# Mutating a minibinder against an RBD domain-containing protein

The target is an RBD domain-containing protein from Spirurina, possibly a single domain of it.

Target sequence: MRANDLIQLQSRYPSMELDRRLEQCSTFNVEYVDEEGRIIETADKVQPLPRQKLHECLDAKLRQWGLSPEYVAFFVENSRTPLPDNCDAGYLAGHRIVVRA

Starting binder sequence: GYREINVYFTAEFIIEDGEPKIRIDYYALVKEYDENDEVIPRLLPPGFVIVPRSAKSVIVELEPGVDIRFIILN

Predicted structure:
């Protein structure tokens, strides 16, 4: 039995007033790492197209690195939880993304 | 305006100071809709929490004023 099987998420607390923020960055950085977390390759200042999915945005780099989207997982730096399938790349502006095979 | 928040998590059984615990690593993806219904996608900083294996729930703050609760089925 995995620990995730024991966890349920309860509804969000009351809605918050929208706090408008100016977008400071539209690009994100990527690191391809080995099993020990050592950097193999990087791609800096990746610019997604509007509504572009993360795997689409990185397709050329993944192929250059010899990787297939079917066999990699994407993480935000310092997170152990993979990003969802078909994640919009627009969420990632200003972050560092880790690719693991 | 309003917000849509999606929370993603992974939990692990761990031993800390000889005691059984659960570590929950999480992040949230937020869609913020302004007055023109324009979507501003945002990823909140990742976080984690460690609770005793016997805990019934834990509340975490995703950002100031925004809380979620993890229920632990025992």
């Amino acid at each position: 039995m995995r620990a995730n099987d024991l966890i349920q998420l309860q509804s969000r607390y009351p809605s918050m007033e929208l706090d408008r923020r100016l977008e400071q960055c539209s690009t994100f950085n990527v690191e391809y790492v080995d099993e020990e977390g050592r950097i193999i390759e990087t791609a800096d200042k990746v610019q997604p197209l509007p509504r572009q999915k993360l795997h689409e945005c990185l397709d050329a780099k993944l192929r250059q690195w010899g990787l297939s989207p079917e066999y990699v997982a994407f993480f935000v730096e310092n997170s152990r939880t993979p990003l969802p399938d078909n994640c919009d790349a627009g969420y990632l502006a200003g972050h560092r993304i880790v690719v693991r095979a | 305006g309003y917000r849509e928040i999606n929370v993603y998590f992974t939990a692990e059984f761990i031993i800390e100071d000889g005691e059984p615990k659960i570590r929950i690593d999480y992040y949230a993806l937020v869609k913020e809709y302004d007055e023109n219904d324009e979507v501003i996608p945002r990823l909140l900083p990742p976080g984690f929490v460690i609770v005793p294996r016997s805990a019934k729930s834990v509340i975490v703050e995703l950002e100031p004023g925004v809380d979620i609760r993890f229920i632990i089925l025992n």

Every structure and outcome here comes from computer prediction, and none from a laboratory measurement.

## 1. I71A

I'd call I71A neutral for predicted binding. In the parent, our starting binder, I71 lies in strand 6, hydrogen-bonds backbone to backbone with target Q8, and packs against target Q8 and Q10. Alanine keeps the backbone bond but gives up the packing, and binder L73 also loses touch with Q8. This suggests that the main chain matters more here than the side chain. The parent stays.

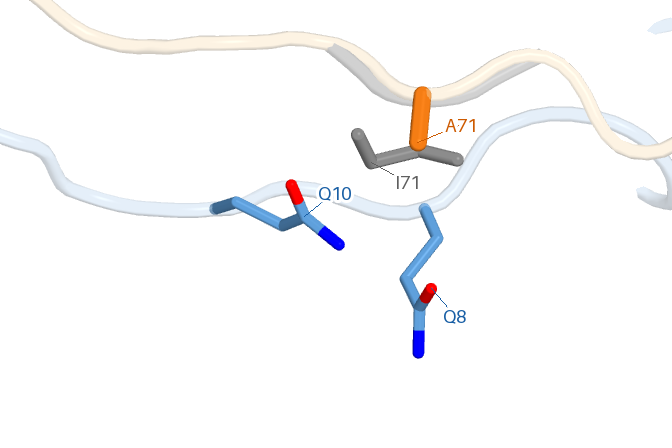
I71A beside target Q8 and Q10, with the old side chain gray, the new one orange and target residues blue, as in all the close-ups. Each close-up shows one of several predicted models, with close polar atoms joined by dashes; the text follows the consensus of the predictions, so the two can differ.

## 2. Y8L

My guess from the prediction is that Y8L leaves binding about unchanged. Binder Y8, in strand 1, rests against target P84. Leucine does the same, although binder Y27 loses its own contact with that proline. A nonpolar side chain seems sufficient here, with or without a ring. We keep Y8.

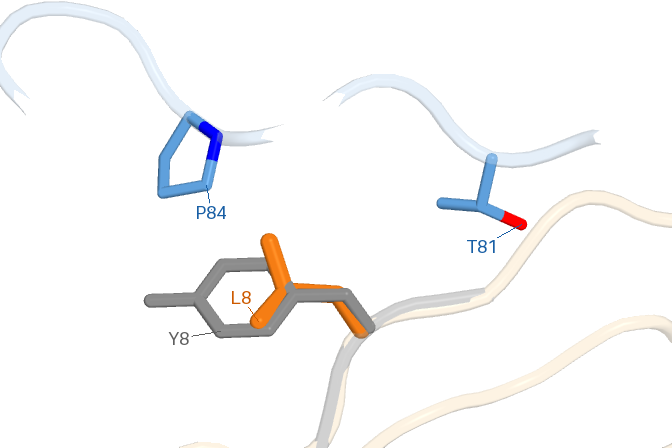
Y8L with target T81 and P84.

## 3. E4R + V30L

Under E4R + V30L, predicted affinity moves downward. In the parent, E4 in strand 1 has no steady contact with the target, and V30 in strand 2 only grazes target Y91. The mutant cannot be placed on the target with confidence, so there are no new contacts to interpret. The charge reversal, the larger side chain or both could be responsible. Neither is kept.

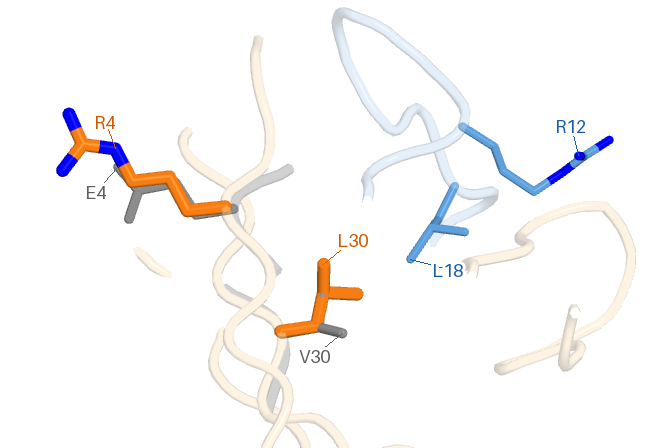
V30L and E4R with target R12 and L18.

## 4. L43F

If L43F is made, the binder is expected to bind the target worse. L43, in strand 3, packs against target V76 and H95, while its backbone hydrogen-bonds to the backbone of target Y91 and to H95. Phenylalanine retains the packing but loses these bonds, and binder P46 comes away from V76. A plausible reading is that the rigid ring needs more room and displaces the main chain from its partners. Leucine stays.

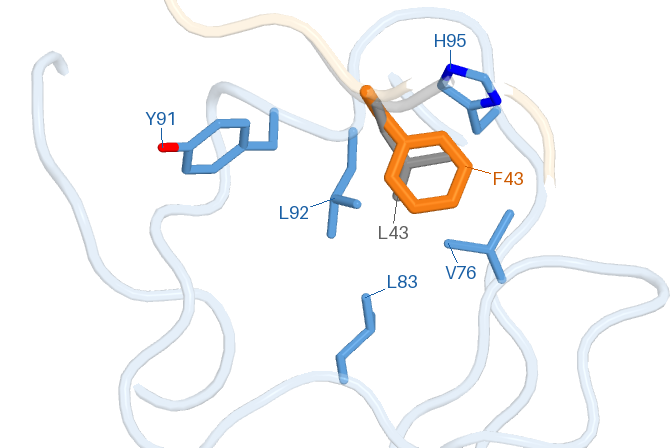
L43F among target V76, L83, Y91, L92 and H95.

## 5. G1E + R3K

With G1E + R3K, the binder is predicted to rank below the parent. At the binder's N-terminus, G1 has no steady target contact and R3 just brushes target M16 and E17. In the mutant, E1 brushes that pair and K3 packs against target L18. Farther along strand 1, binder F9 gains packing on target N4, while binder A11 loses target I7.

Placing a glutamate near target E17 may be unfavorable, but the mutations are not tested separately. Both are dropped.

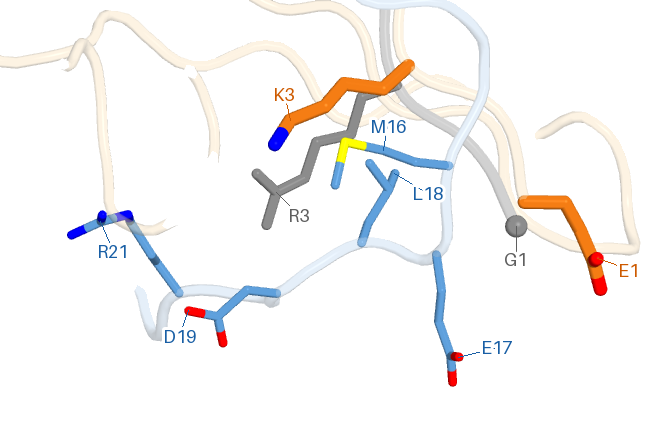
R3K and G1E with target M16, E17, L18, D19 and R21.

## 6. R42S

I'd call R42S a winner for predicted binding. Position 42, in binder strand 3, makes only glancing contact with target Y91 as either arginine or serine, yet the pose shifts. Binder I5 and V7 gain backbone hydrogen bonds with target L9 and I7, respectively, and binder Y2 packs on target R12. In exchange, binder F9 and A11 lose their backbone bonds to target N4, and A11 leaves target A3.

The local contacts do not explain the gain. Perhaps removing a long, positive side chain near target R21 lets the binder settle differently. This mutant becomes the parent.

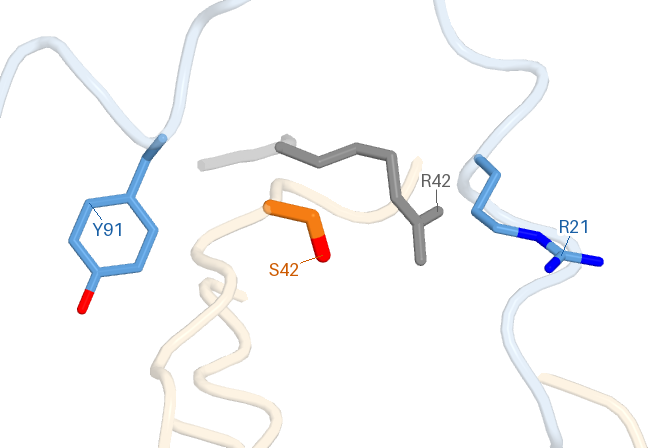
R42S with target R21 and Y91.

## 7. P41W

My guess from the prediction is that P41W greatly weakens binding. Binder P41, in strand 3, packs against G90 and Y91 in a target helix. Tryptophan touches both and also reaches target D88, but the pose moves. Binder A11 regains target A3 and N4, while the contacts that binder Y2, I5 and V7 had just acquired disappear.

The bulky indole may be hard to accommodate here, and it brings no charge to complement the aspartate. The parent is unchanged.

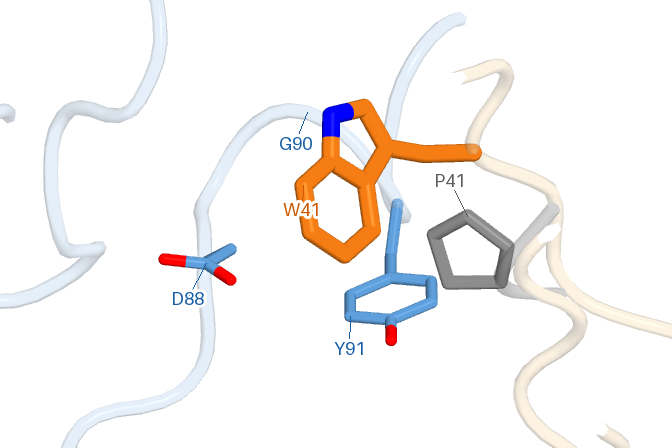
P41W with target D88, G90 and Y91.

## 8. Y2D + F9Y

Under Y2D + F9Y, modelled affinity falls steeply. Both positions are in binder strand 1. Y2 packs on target R12, whereas D2 only skims target M16. F9 packs on target D5 and I7 and pairs with the backbone of D5. Y9 keeps the I7 packing and hydrogen-bonds to that residue's backbone, but loses D5.

The pose shifts, bringing binder A11 back to target A3 and N4 and breaking the backbone pairing of binder I5 and V7. Losing an aromatic contact or adding a hydroxyl beside a nonpolar patch could each be costly, and we cannot separate them. Neither is kept.

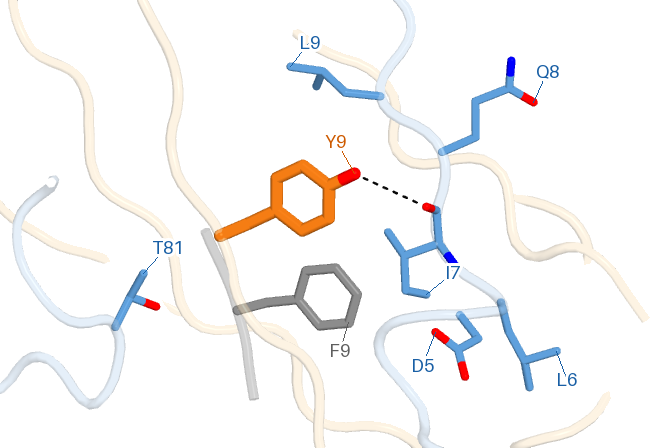
F9Y with target D5, L6, I7, Q8, L9 and T81.

## 9. N6Y

If N6Y is made, the binder is expected to bind about equally well. N6, in strand 1, packs against target Q8, while tyrosine finds no steady partner. The backbone bonds from binder I5 and V7 to target L9 and I7 are lost here too. Their loss alone therefore probably does not explain the large drops in mutants 7 and 8. We keep N6.

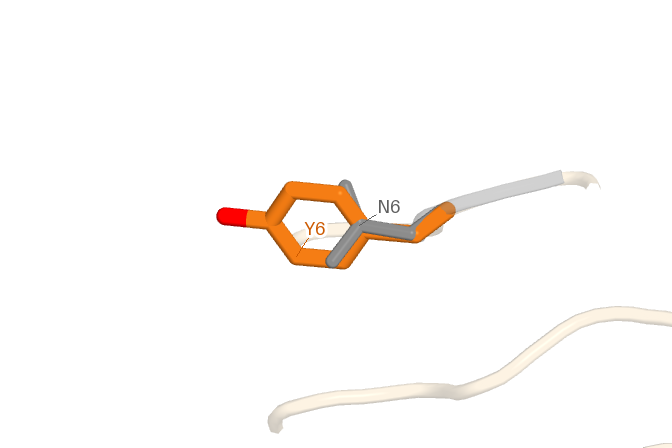
N6Y with the old binder laid onto the new pose, where no target residue is close enough to be drawn.

## 10. I5V + Y27V

With I5V + Y27V, the binder is predicted to rank alongside the parent. Binder I5 pairs with the backbone of target L9, which V5 scarcely touches. Y27, in strand 2, lies along the target loop from T81 to P84 and hydrogen-bonds to the backbone of P82. V27 reaches only T81. Elsewhere, binder E63 gains a hydrogen bond to target Y13.

That bond may offset some of the loss, but in this combination the tyrosine's extensive contacts appear dispensable. The parent stays.

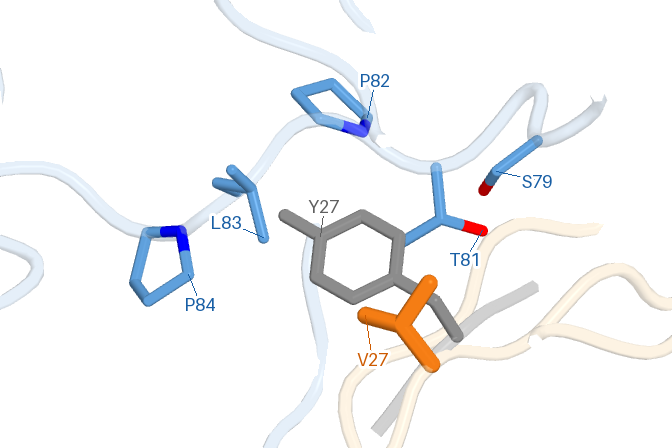
Y27V with target S79, T81, P82, L83 and P84.

## 11. P41K

I'd call P41K a winner for predicted binding. Lysine preserves the proline's packing on target G90 and Y91, and extends to target D88 to form a salt bridge. Tryptophan also reached D88, so proximity is evidently not enough. The likely difference is that lysine is slender, flexible and oppositely charged to the aspartate. K41 joins S42 in the new parent.

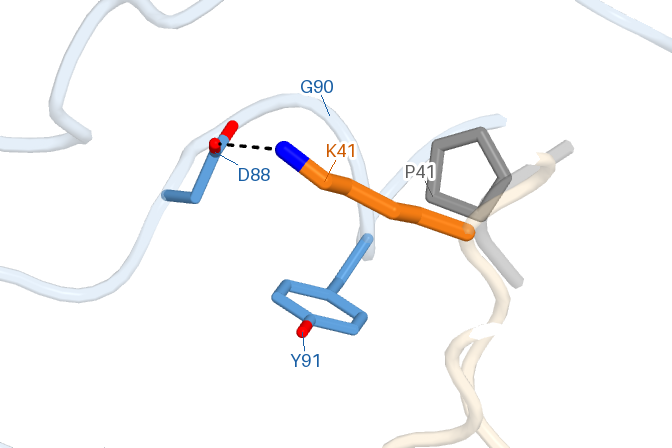
P41K with target D88, G90 and Y91.

## 12. E35H + P64M

My guess from the prediction is that E35H + P64M strengthens binding. Both sit in binder loops, and neither has a steady target contact in the parent. H35 still has none, but M64 packs against target R21, whose long aliphatic stem can suit a flexible, nonpolar partner.

The pose shifts as well. Binder I5 and V7 gain packing on target Y13 and L9, and binder F9 regains its backbone bond to target N4. Binder Y2, R3 and E4 release target R12, Y13 and Q10. Methionine is the more obvious contributor, though this mutant alone cannot establish that. Both mutations are carried forward.

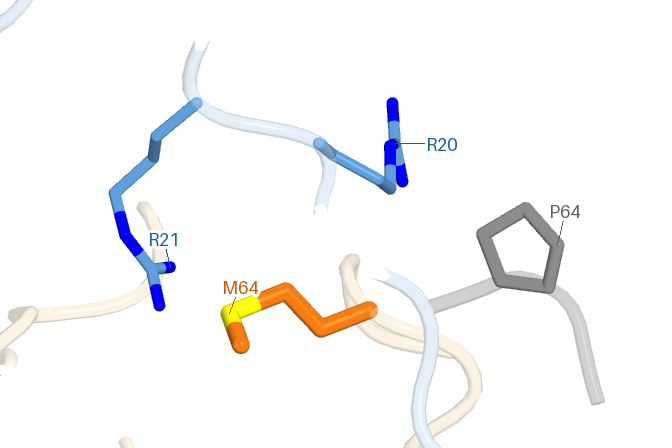
P64M with target R20 and R21, the old binder laid onto the new pose.

## 13. E32S + L73I

Under E32S + L73I, predicted affinity drops sharply. In the parent, E32 in strand 2 lightly touches target L18 and R21. L73, just beyond strand 6, packs on target L6 and pairs with its backbone. No reliable pose emerges for the mutant. Isoleucine branches closer to the main chain and might disturb that pairing, or the lost negative charge near R21 might matter. Both mutations are discarded.

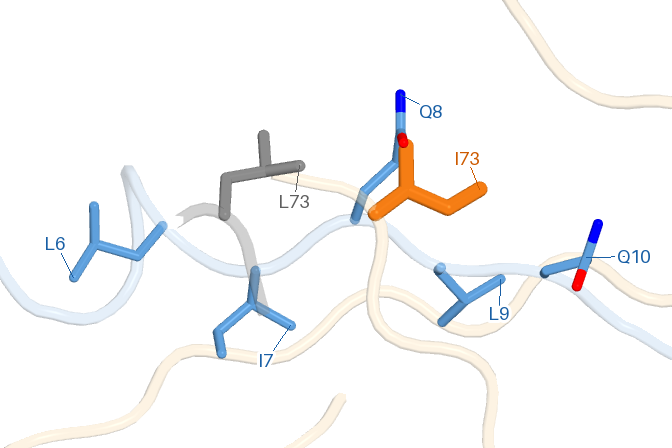
L73I with target L6, I7, Q8, L9 and Q10, the mutant laid onto the parent's pose.

## 14. Y2L + I59L

If Y2L + I59L is made, the binder is expected to bind far worse. Neither Y2 in strand 1 nor I59 in strand 5 steadily contacts the target in this parent, and the mutant's placement is uncertain, so contacts offer no explanation. An effect on the binder's own fold is possible. Both mutants that replace Y2 fare badly, but each carries another mutation. The parent stays.

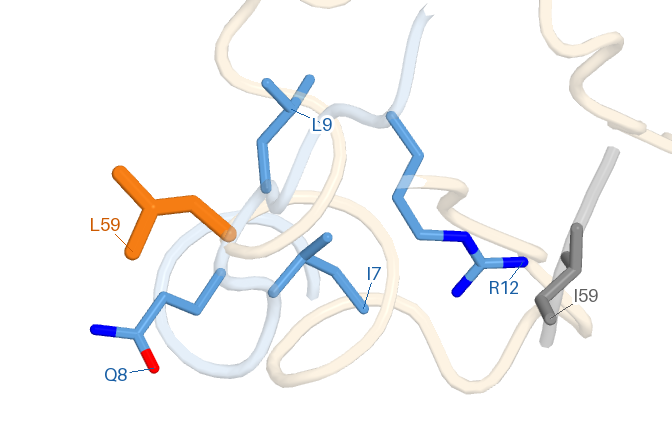
I59L with target I7, Q8, L9 and R12, the mutant laid onto the parent's pose.

## 15. M64P

With M64P, the binder is predicted to rank below the parent. This restores the original proline while retaining H35, so it isolates position 64. Packing on target R21 gives way to a faint touch on target L18. Binder I5 and V66 lose target Y13, and binder K41 loses target G90, although binder D67 and I71 pick up target Y13 and Q10.

Methionine therefore does contribute, plausibly through its reach or by freeing the loop from proline's constraint. M64 is retained.

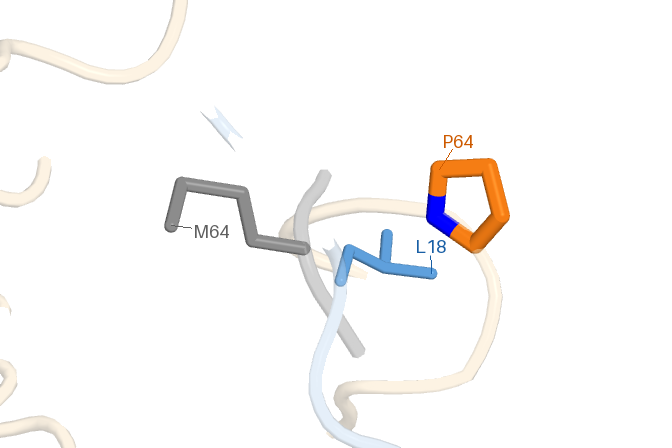
M64P with target L18, the old binder laid onto the new pose.

## 16. Y27F

I'd call Y27F a heavy loser for predicted binding. Binder Y27 covers target T81 to P84 and hydrogen-bonds to the backbone of P82. Phenylalanine lacks only the hydroxyl, yet the mutant has no trustworthy pose.

It is tempting to declare that bond essential, but valine also lacks it and was tolerated in mutant 10, together with I5V in an earlier parent. Perhaps a large ring here needs its polar anchor, or the newer pose depends more on tyrosine. The contacts do not settle this. Y27 stays.

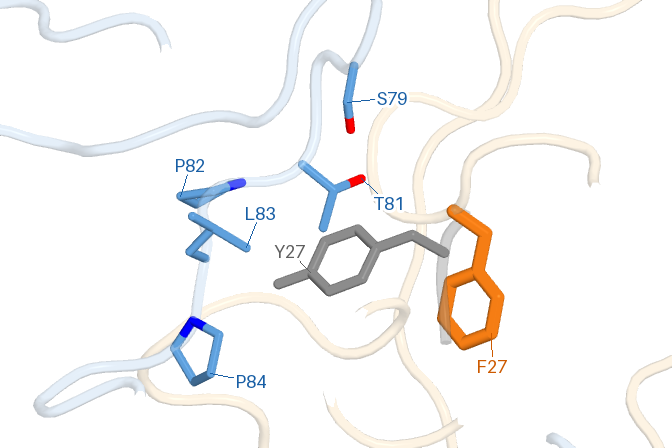
Y27F with target S79, T81, P82, L83 and P84, the mutant laid onto the parent's pose.

## The final design

The best design is mutant 12, which carries E35H + P41K + R42S + P64M. It is predicted to bind far better than the starting binder, and its interface is modelled with confidence.

Final binder sequence: GYREINVYFTAEFIIEDGEPKIRIDYYALVKEYDHNDEVIKSLLPPGFVIVPRSAKSVIVELEMGVDIRFIILN

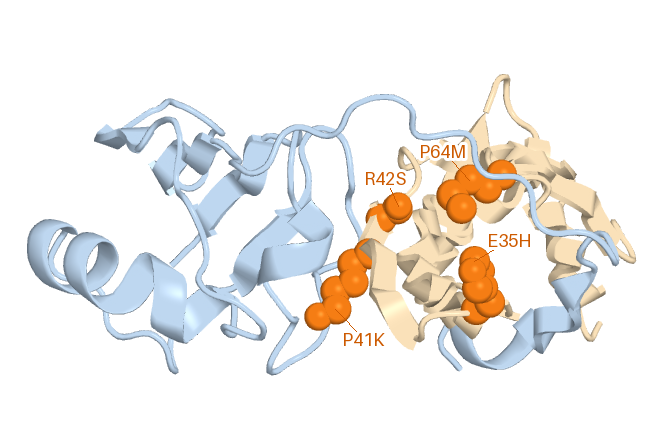
The whole final complex, with the target pale blue, the binder pale orange and side chains that differ from the start shown as orange spheres.

## What this target wants from a binder

The predictions favor strand pairing backed by nonpolar packing. Binder D67, R69, I71 and L73 hydrogen-bond to the backbone of target R12, Q10, Q8 and L6, while binder V7, F9, I68, F70 and I72 cover target I7 and L9. On the target loop from R80 to P84, binder E12 forms a salt bridge with R80, and binder T10, D25 and Y27 supply hydrogen bonds.

Near the target's G90 and Y91, the predictions favor a flexible positive side chain at binder position 41 to meet target D88, and leucine at 43. Beside target R21, they favor a small polar residue at 42, where serine hydrogen-bonds to R21 in the final pose, and methionine at 64. Binder positions 6, 8 and 71 tolerated the substitutions tried, and H35 has no demonstrated benefit of its own.

The predictions argue against tryptophan at 41, arginine at 42, proline at 64, and phenylalanine at 43 or 27. They also suggest caution with binder Y2, F9, E32, I59 and L73, although the large losses involving those positions all come from paired mutations.